The binder in this run covers a patch of helix, strand and loop on an unannotated protein from an Actinomycetes bacterium, of which the sequence shown may be a single domain.

Target sequence: MELEGTATVEQLIARYAHAIDDRRFDDAGRLFATDARLVVGRHTFDGRDAIVATMLAAAASSEPGKHICTNIDAEVDGMHATVASDFVMIASNRTVSSAGRYLDQLICTNGRWQFQQRQIVVTIK

Starting binder: MSKEEFFKALRKIQKELAELLKKDDSDDDFSEEDRKRARRLAAELYRIYRRLKEEGFSYEFSYENY

Backbone model:
Amino acid sequence: MELEGTATVEQLIARYAHAIDDRRFDDAGRLFATDARLVVGRHTFDGRDAIVATMLAAAASSEPGKHICTNIDAEVDGMHATVASDFVMIASNRTVSSAGRYLDQLICTNGRWQFQQRQIVVTIK
Amino acid sequence: MSKEEFFKALRKIQKELAELLKKDDSDDDFSEEDRKRARRLAAELYRIYRRLKEEGFSYEFSYENY
């Protein structure tokens, strides 16, 4: 187990969840490479700016809540990593409003891990 | 455009994009036009978002109050 690399990847996953829960969308956007891709269902958004826009849209149409990210299965290979992880969204009314999986491709540049691609697969609701 | 008009436009585009993002293959009429429209809405939404920040307007995206 590569604790140092895995811990850094886990920090990126946690920072994403904290930033979107806190509505710090510029901070969340900076976790993505400038040319990153987001895949949501059959939609594909290219570039950090478009990705931030999807966060803004999602926030306006959902109840506030907390993303719990777990089951983080990361494989680090040099300056690249692939990650599968699970999320559960707990809404402010204490219900599970959604759950699913993140399928991520990460790149490390100048010691900083970022999402090069994130695919969001909603499996519940 | 007044502050109120900016926020009204922003909320309209947010809602339109959010509805479009819920569409997928299970919907009868999902299409390439839906993908193109979603990308155009995202670009527009980001431009308005940037403009609001440049104008110094406080975010009405306080999500506990929204």
């Amino acid at each position: 187990m590569e604790l140092e690399g895995t811990a850094t990847v886990e920090q990126l996953i946690a920072r994403y969840a904290h930033a979107i829960d806190d509505r710090r969308f510029d901070d969340a956007g900076r976790l993505f490479a400038t040319d990153a891709r987001l895949v949501v269902g059959r939609h594909t958004f290219d570039g950090r700016d478009a990705i931030v826009a999807t966060m803004l849209a999602a926030a306006a149409s959902s109840e506030p809540g907390k993303h719990i990210c777990t089951n983080i299965d990361a494989e680090v290979d040099g300056m690249h990593a692939t990650v599968a992880s699970d999320f559960v969204m707990i809404a402010s009314n204490r219900t599970v409003s959604s759950a699913g999986r993140y399928l991520d491709q990460l790149i490390c540049t100048n010691g900083r891990w970022q999402f090069q691609q994130r695919q969001i697969v909603v499996t519940i609701k | 455009m007044s502050k109120e008009e900016f926020f009204k436009a922003l909320r309209k585009i947010q809602k339109e994009l959010a509805e479009l993002l819920k569409k997928d293959d299970s919907d009868d009429d999902f299409s390439e036009e839906d993908r193109k429209r979603a990308r155009r809405l995202a670009a527009e939404l980001y431009r308005i978002y940037r403009r609001l920040k440049e104008e110094g307007f406080s975010y009405e995206f306080s999500y506990e109050n929204y």

Along one side of the patch, a target helix presents Asp49, Val52, Ala53, Leu56, Ala57 and Ala60. Next to it lies a strand carrying His43 and Phe45, preceded by Arg42 in a loop, while another helix contributes Phe25 and Asp26. Every structure described here, and every gain, loss or tie in binding, is a computational estimate rather than a measurement.

We begin with asparagine in place of Leu21, a residue of the binder's first helix that rests against the target's His43 and Phe45. It seems from the prediction that this edit is highly unfavorable to binding. The binder shifts, and Asn21 hydrogen-bonds to the target's Ser61 instead. That bond probably cannot repay the loss of nonpolar contact with the strand, so leucine stays.

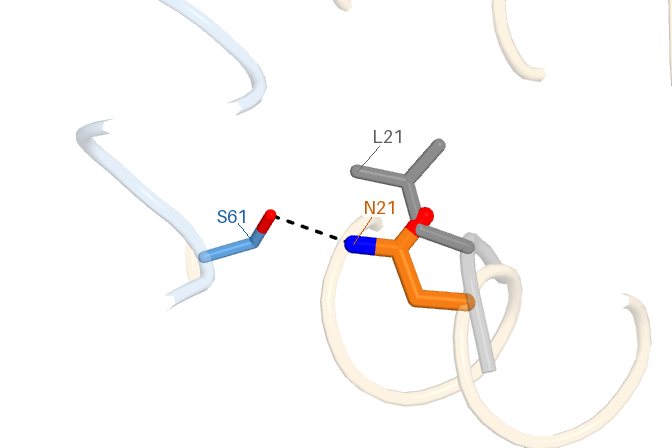
Asparagine (orange) in place of Leu21 (gray), with target Ser61 (blue) and the old binder laid onto the new pose. Dashes in these pictures mark polar contacts in a single prediction; the text follows the consensus of the predictions, so the two can differ.

The next mutant has tyrosine in place of Phe30, a binder loop residue lying against the target's Arg42 and His43. The edit appears inconsequential for predicted binding. Tyr30 keeps both contacts and adds a hydrogen bond to His43. A new hydrogen bond need not be a net gain, since its partners must give up water to form it. The starting design remains the best design so far.

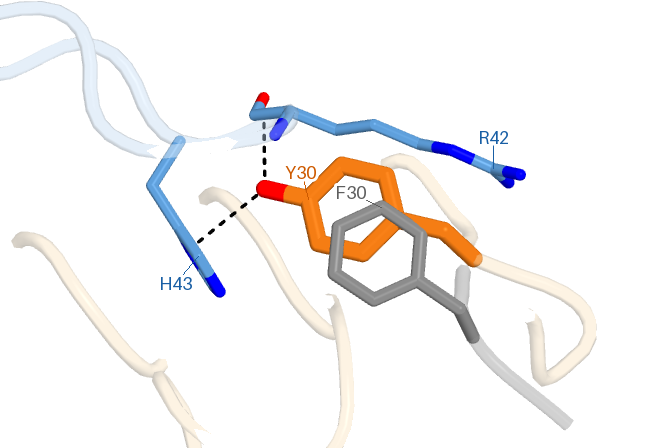
Tyrosine in place of Phe30, with target Arg42 and His43.

Now consider isoleucine in place of Lys53, which forms a salt bridge from the binder's second helix to the target's Asp26. Bearing this edit, the binder is predicted to bind much less strongly. No reliable pose emerges, so we cannot inspect the new contacts. Isoleucine cannot pair with a carboxylate, and the missing bridge is the likely cause. Lysine is retained.

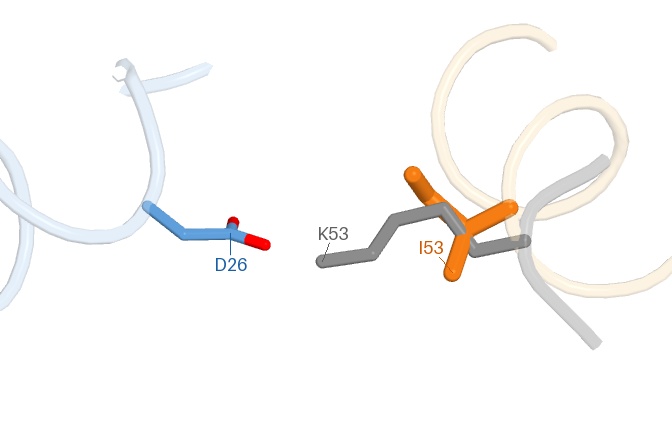
Isoleucine in place of Lys53, with target Asp26.

Near the binder's C-terminus, we take tryptophan in place of Tyr63, a loop residue touching the target's Arg23. Judged against the best design so far, it confers essentially no change in predicted binding. The larger ring settles on the target's Pro64 instead, apparently trading one peripheral contact for another of similar worth. The edit is not carried forward.

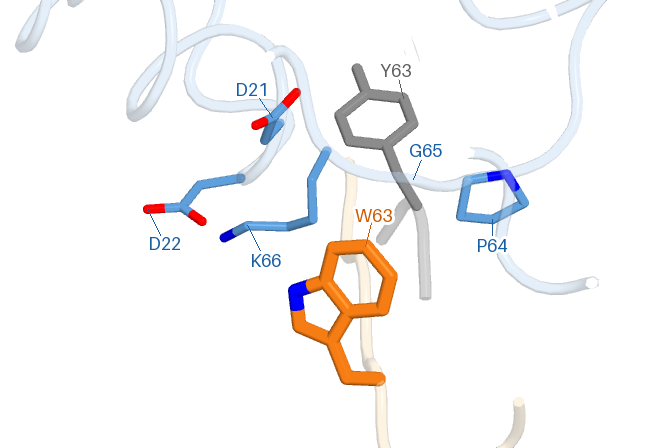
Tryptophan in place of Tyr63, with target Asp21, Asp22 and Pro64 among the residues drawn and the old binder laid onto the new pose.

Back in the first helix, a mutant carries alanine in place of Gln14. The glutamine lies over the target's Ala57 and Ala60 and hydrogen-bonds to the backbone of its Leu56. This variant is a keeper, predicted to bind better. Ala14 only grazes those residues, while the binder's Tyr49 gains contact with the target's Val52. A small side chain may let the helices settle together more comfortably, even at the price of a hydrogen bond. This becomes the best design so far.

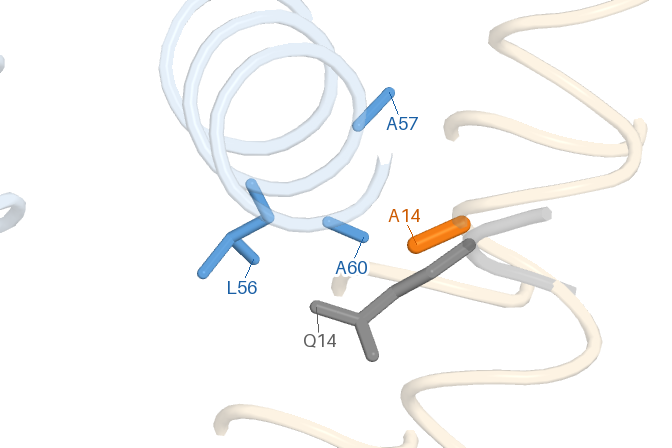
Alanine in place of Gln14, with target Leu56, Ala57 and Ala60.

On that background comes glutamate in place of Asp24. The binder's aspartate now touches the target's Arg42 and His43, and holds Arg42 through a salt bridge and hydrogen bonds involving the backbone. In the model, the edit seems unfavorable to binding. Glu24 hardly reaches Arg42. The charge is the same, so the extra methylene probably spoils the geometry, and aspartate stays.

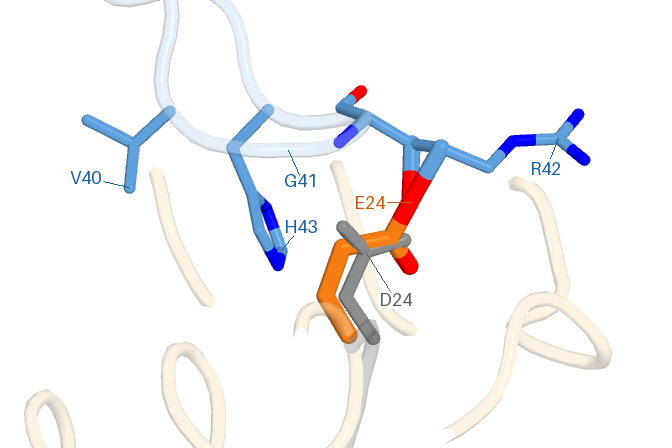
Glutamate in place of Asp24, with target Val40, Gly41, Arg42 and His43.

Tyrosine in place of Phe30 returns, this time alongside Ala14, with the phenylalanine still lying against the target's Arg42 and His43. Here the edit appears beneficial to predicted binding. As before, Tyr30 keeps those contacts and hydrogen-bonds to His43. Elsewhere, the binder's Leu17 gains contact with the target's Phe45 and its Tyr66 with the target's Phe25 and Leu56, although its Arg35 loses a hydrogen bond to the backbone of Arg42. Since the same local bond made no difference earlier, the benefit probably depends on how the whole binder sits. The best design so far now carries Ala14 and Tyr30.

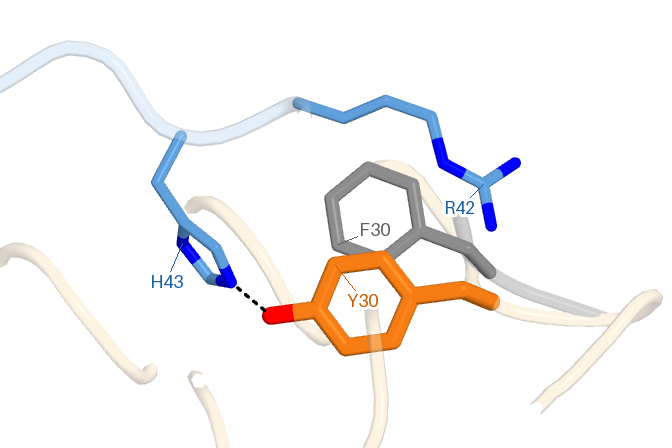
Tyrosine in place of Phe30 in the Ala14 binder, with target Arg42 and His43.

Next is leucine in place of Asp25, a first-helix residue that forms a salt bridge with the target's terminal Lys125. With this edit, the binder is expected to bind less strongly. Leu25 offers Lys125 only a backbone hydrogen bond, and the binder's Tyr66 leaves the target's Leu56. Losing the charge pair is the simplest explanation, and the edit is set aside.

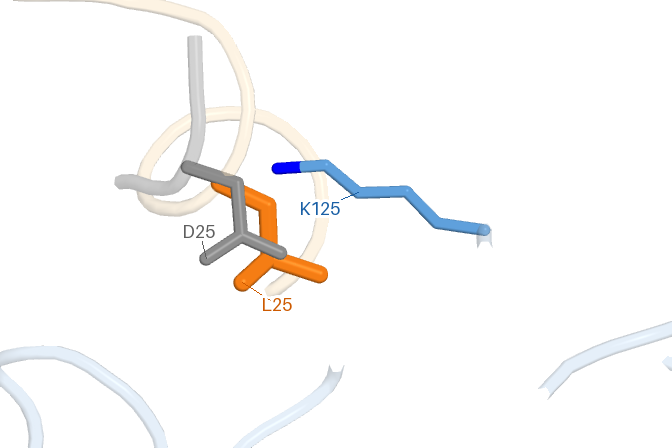
Leucine in place of Asp25, with target Lys125.

Another mutant has methionine in place of Asp25, the same binder partner of the target's Lys125. Against the best design so far, it confers greatly diminished binding in the prediction. Met25 merely brushes the lysine, and the binder's Leu17 and Tyr66 lose contacts as well. Neither nonpolar replacement matches aspartate, which suggests that the negative charge matters. Asp25 stays.

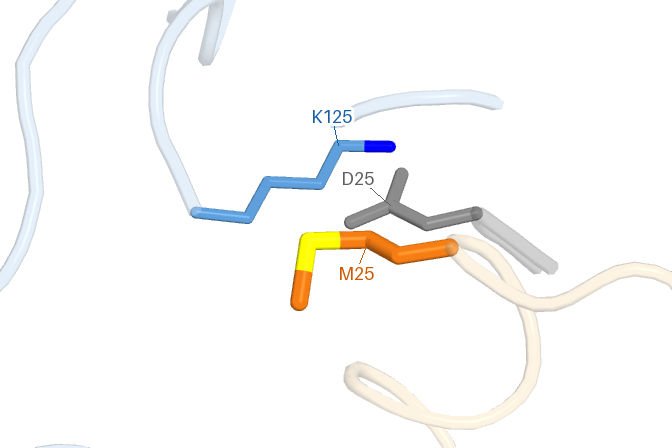
Methionine in place of Asp25, with target Lys125.

We turn to asparagine in place of Ala18, where the binder's first helix meets the target's Ala57. This variant is one to drop, with weaker predicted binding. Asn18 still touches Ala57 and hydrogen-bonds to both its backbone and the target's Ser61, but the binder's Tyr66 and Lys53 give up contacts elsewhere. Making room for the larger side chain may disturb the fit by more than the new bonds are worth.

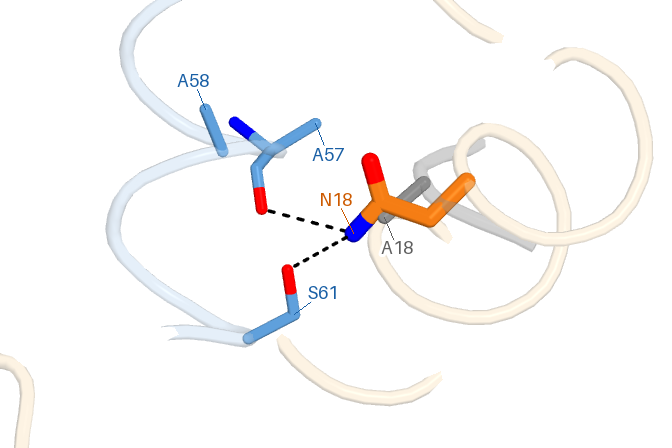
Asparagine in place of Ala18, with target Ala57, Ala58 and Ser61.

Consider glutamate in place of Ser26, a first-helix residue of the binder with no lasting contact with the target. It seems that this edit, placed in the best design so far, is unfavorable to computed binding. Glu26 finds no steady partner either, though the binder's Leu17 and Tyr66 lose some packing. The local contacts do not explain the result, and serine is kept.

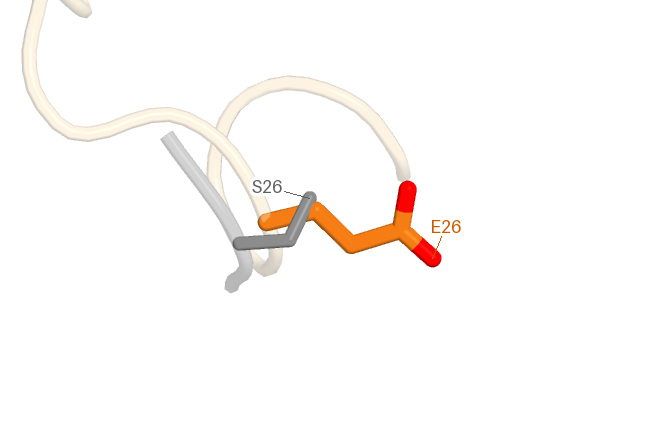
Glutamate in place of Ser26, with no target residue near enough to be drawn.

In the binder's second helix, we take leucine in place of Ala38, which sits against the target's Phe45. The edit appears strongly detrimental to predicted binding. Leu38 also touches Phe45, but the binder's Leu17 loses that ring and its Asp24 loses a backbone hydrogen bond to the target's Arg42. The added bulk probably crowds a space that alanine already fills, so Ala38 remains.

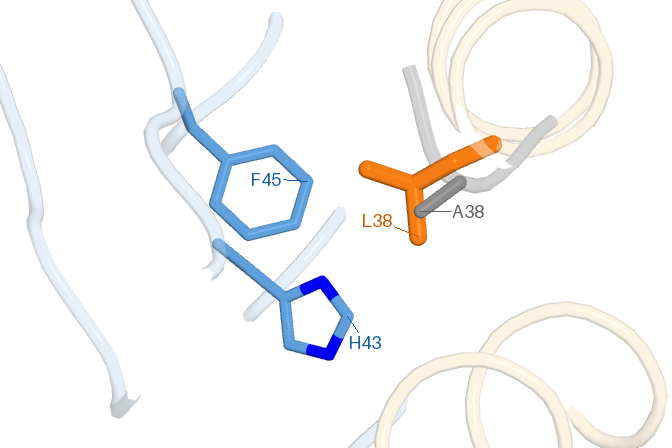
Leucine in place of Ala38, with target His43 and Phe45.

The following mutant has valine in place of Phe61, whose ring reaches from the binder's third helix to the target's Phe25 and Leu56. Bearing this edit, the binder is modelled as binding less strongly. Val61 lies against the target's Asp22 and Arg23 instead, and the binder's Tyr66 also leaves Phe25. Valine is presumably too short to cover the hydrophobic patch, and phenylalanine is retained.

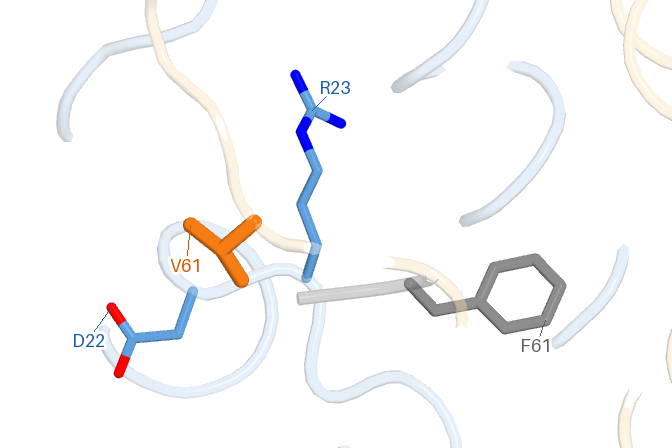
Valine in place of Phe61, with target Asp22 and Arg23 and the old binder laid onto the new pose.

We revisit the first helix with glutamate in place of Ala14, which only skims the target's Leu56, Ala57 and Ala60. Judged against the best design so far, it confers far weaker predicted binding. Glu14 presses on those residues, while the binder's Leu17, Tyr49 and Lys53 lose packing. Like the original glutamine, it may be too long for this spot, and it also sets a charge against a nonpolar surface. Alanine stays.

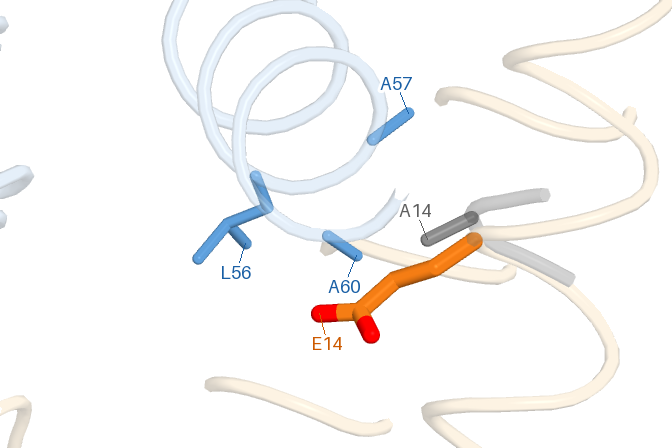
Glutamate in place of Ala14, with target Leu56, Ala57 and Ala60.

Now take phenylalanine in place of Ser62, a binder loop residue in faint contact with the target's Asp22 and Arg23. This variant is predicted to bind worse and is dropped. Phe62 reaches the target's Ala59, but its neighbor Phe61 comes off the target's Phe25 and Leu56. The new ring seems to rearrange the binder's tail, exchanging a good hydrophobic contact for a lesser one.

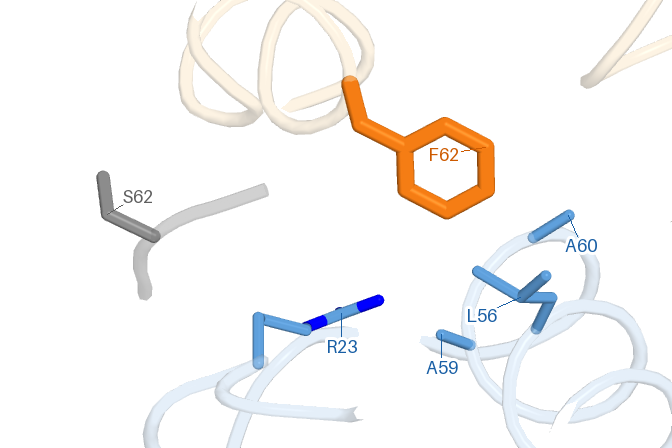
Phenylalanine in place of Ser62, with target Arg23, Leu56, Ala59 and Ala60 and the old binder laid onto the new pose.

In the second helix again, a mutant carries histidine in place of Tyr46, which lies against the target's Asp49 and Val52 and hydrogen-bonds to Asp49. The prediction suggests that this edit is very unfavorable to binding. His46 keeps the same partners and a hydrogen bond to Asp49, so its own contacts do not account for the loss. The binder's Lys53 and Tyr66 do lose contacts, perhaps because the shorter ring seats the binder differently. Tyrosine is kept.

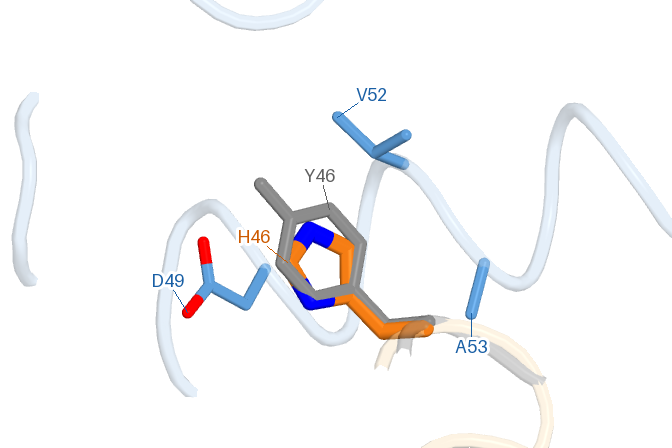
Histidine in place of Tyr46, with target Asp49, Val52 and Ala53.

The best design overall carries alanine in place of Gln14 and tyrosine in place of Phe30. It is predicted to bind better than the starting design, and its interface is modelled with confidence.

Final binder: MSKEEFFKALRKIAKELAELLKKDDSDDDYSEEDRKRARRLAAELYRIYRRLKEEGFSYEFSYENY

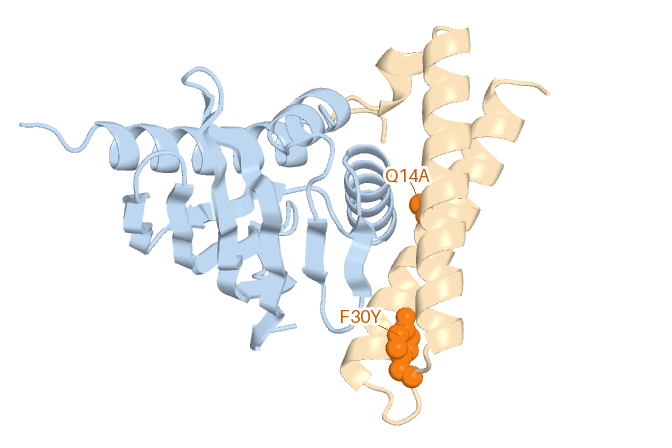
The whole final complex, with the target in pale blue, the binder in pale orange and the side chains that differ from the start as orange spheres.

For this target, the predictions favor a closely fitted nonpolar center. The binder's Leu21 covers the target's His43 and Phe45, and its Phe61 covers the target's Phe25 and Leu56; both appear to need a sizeable hydrophobic side chain. Binder residues Leu17, Ala42, Leu45, Tyr49 and Tyr66 complete this surface, though they were not varied. Where the binder passes close to the target, at binder positions 14, 18 and 38, alanine is preferred.

Around that center, the predictions favor specific polar partners: the binder's Asp24 for the target's Arg42, its Asp25 for Lys125, and its Lys53 for Asp26. Tyrosine suits binder position 46, beside the target's Asp49, and position 30, beside His43, although the latter gain appears only with Ala14 present. Binder position 63 accepts tyrosine or tryptophan. The changes to avoid are removing or lengthening a paired charge, shrinking the large interface residues, enlarging the close-set alanines, and putting glutamate at binder position 26 or phenylalanine at 62. An added hydrogen bond or contact is expected to help only if the rest of the interface stays well seated.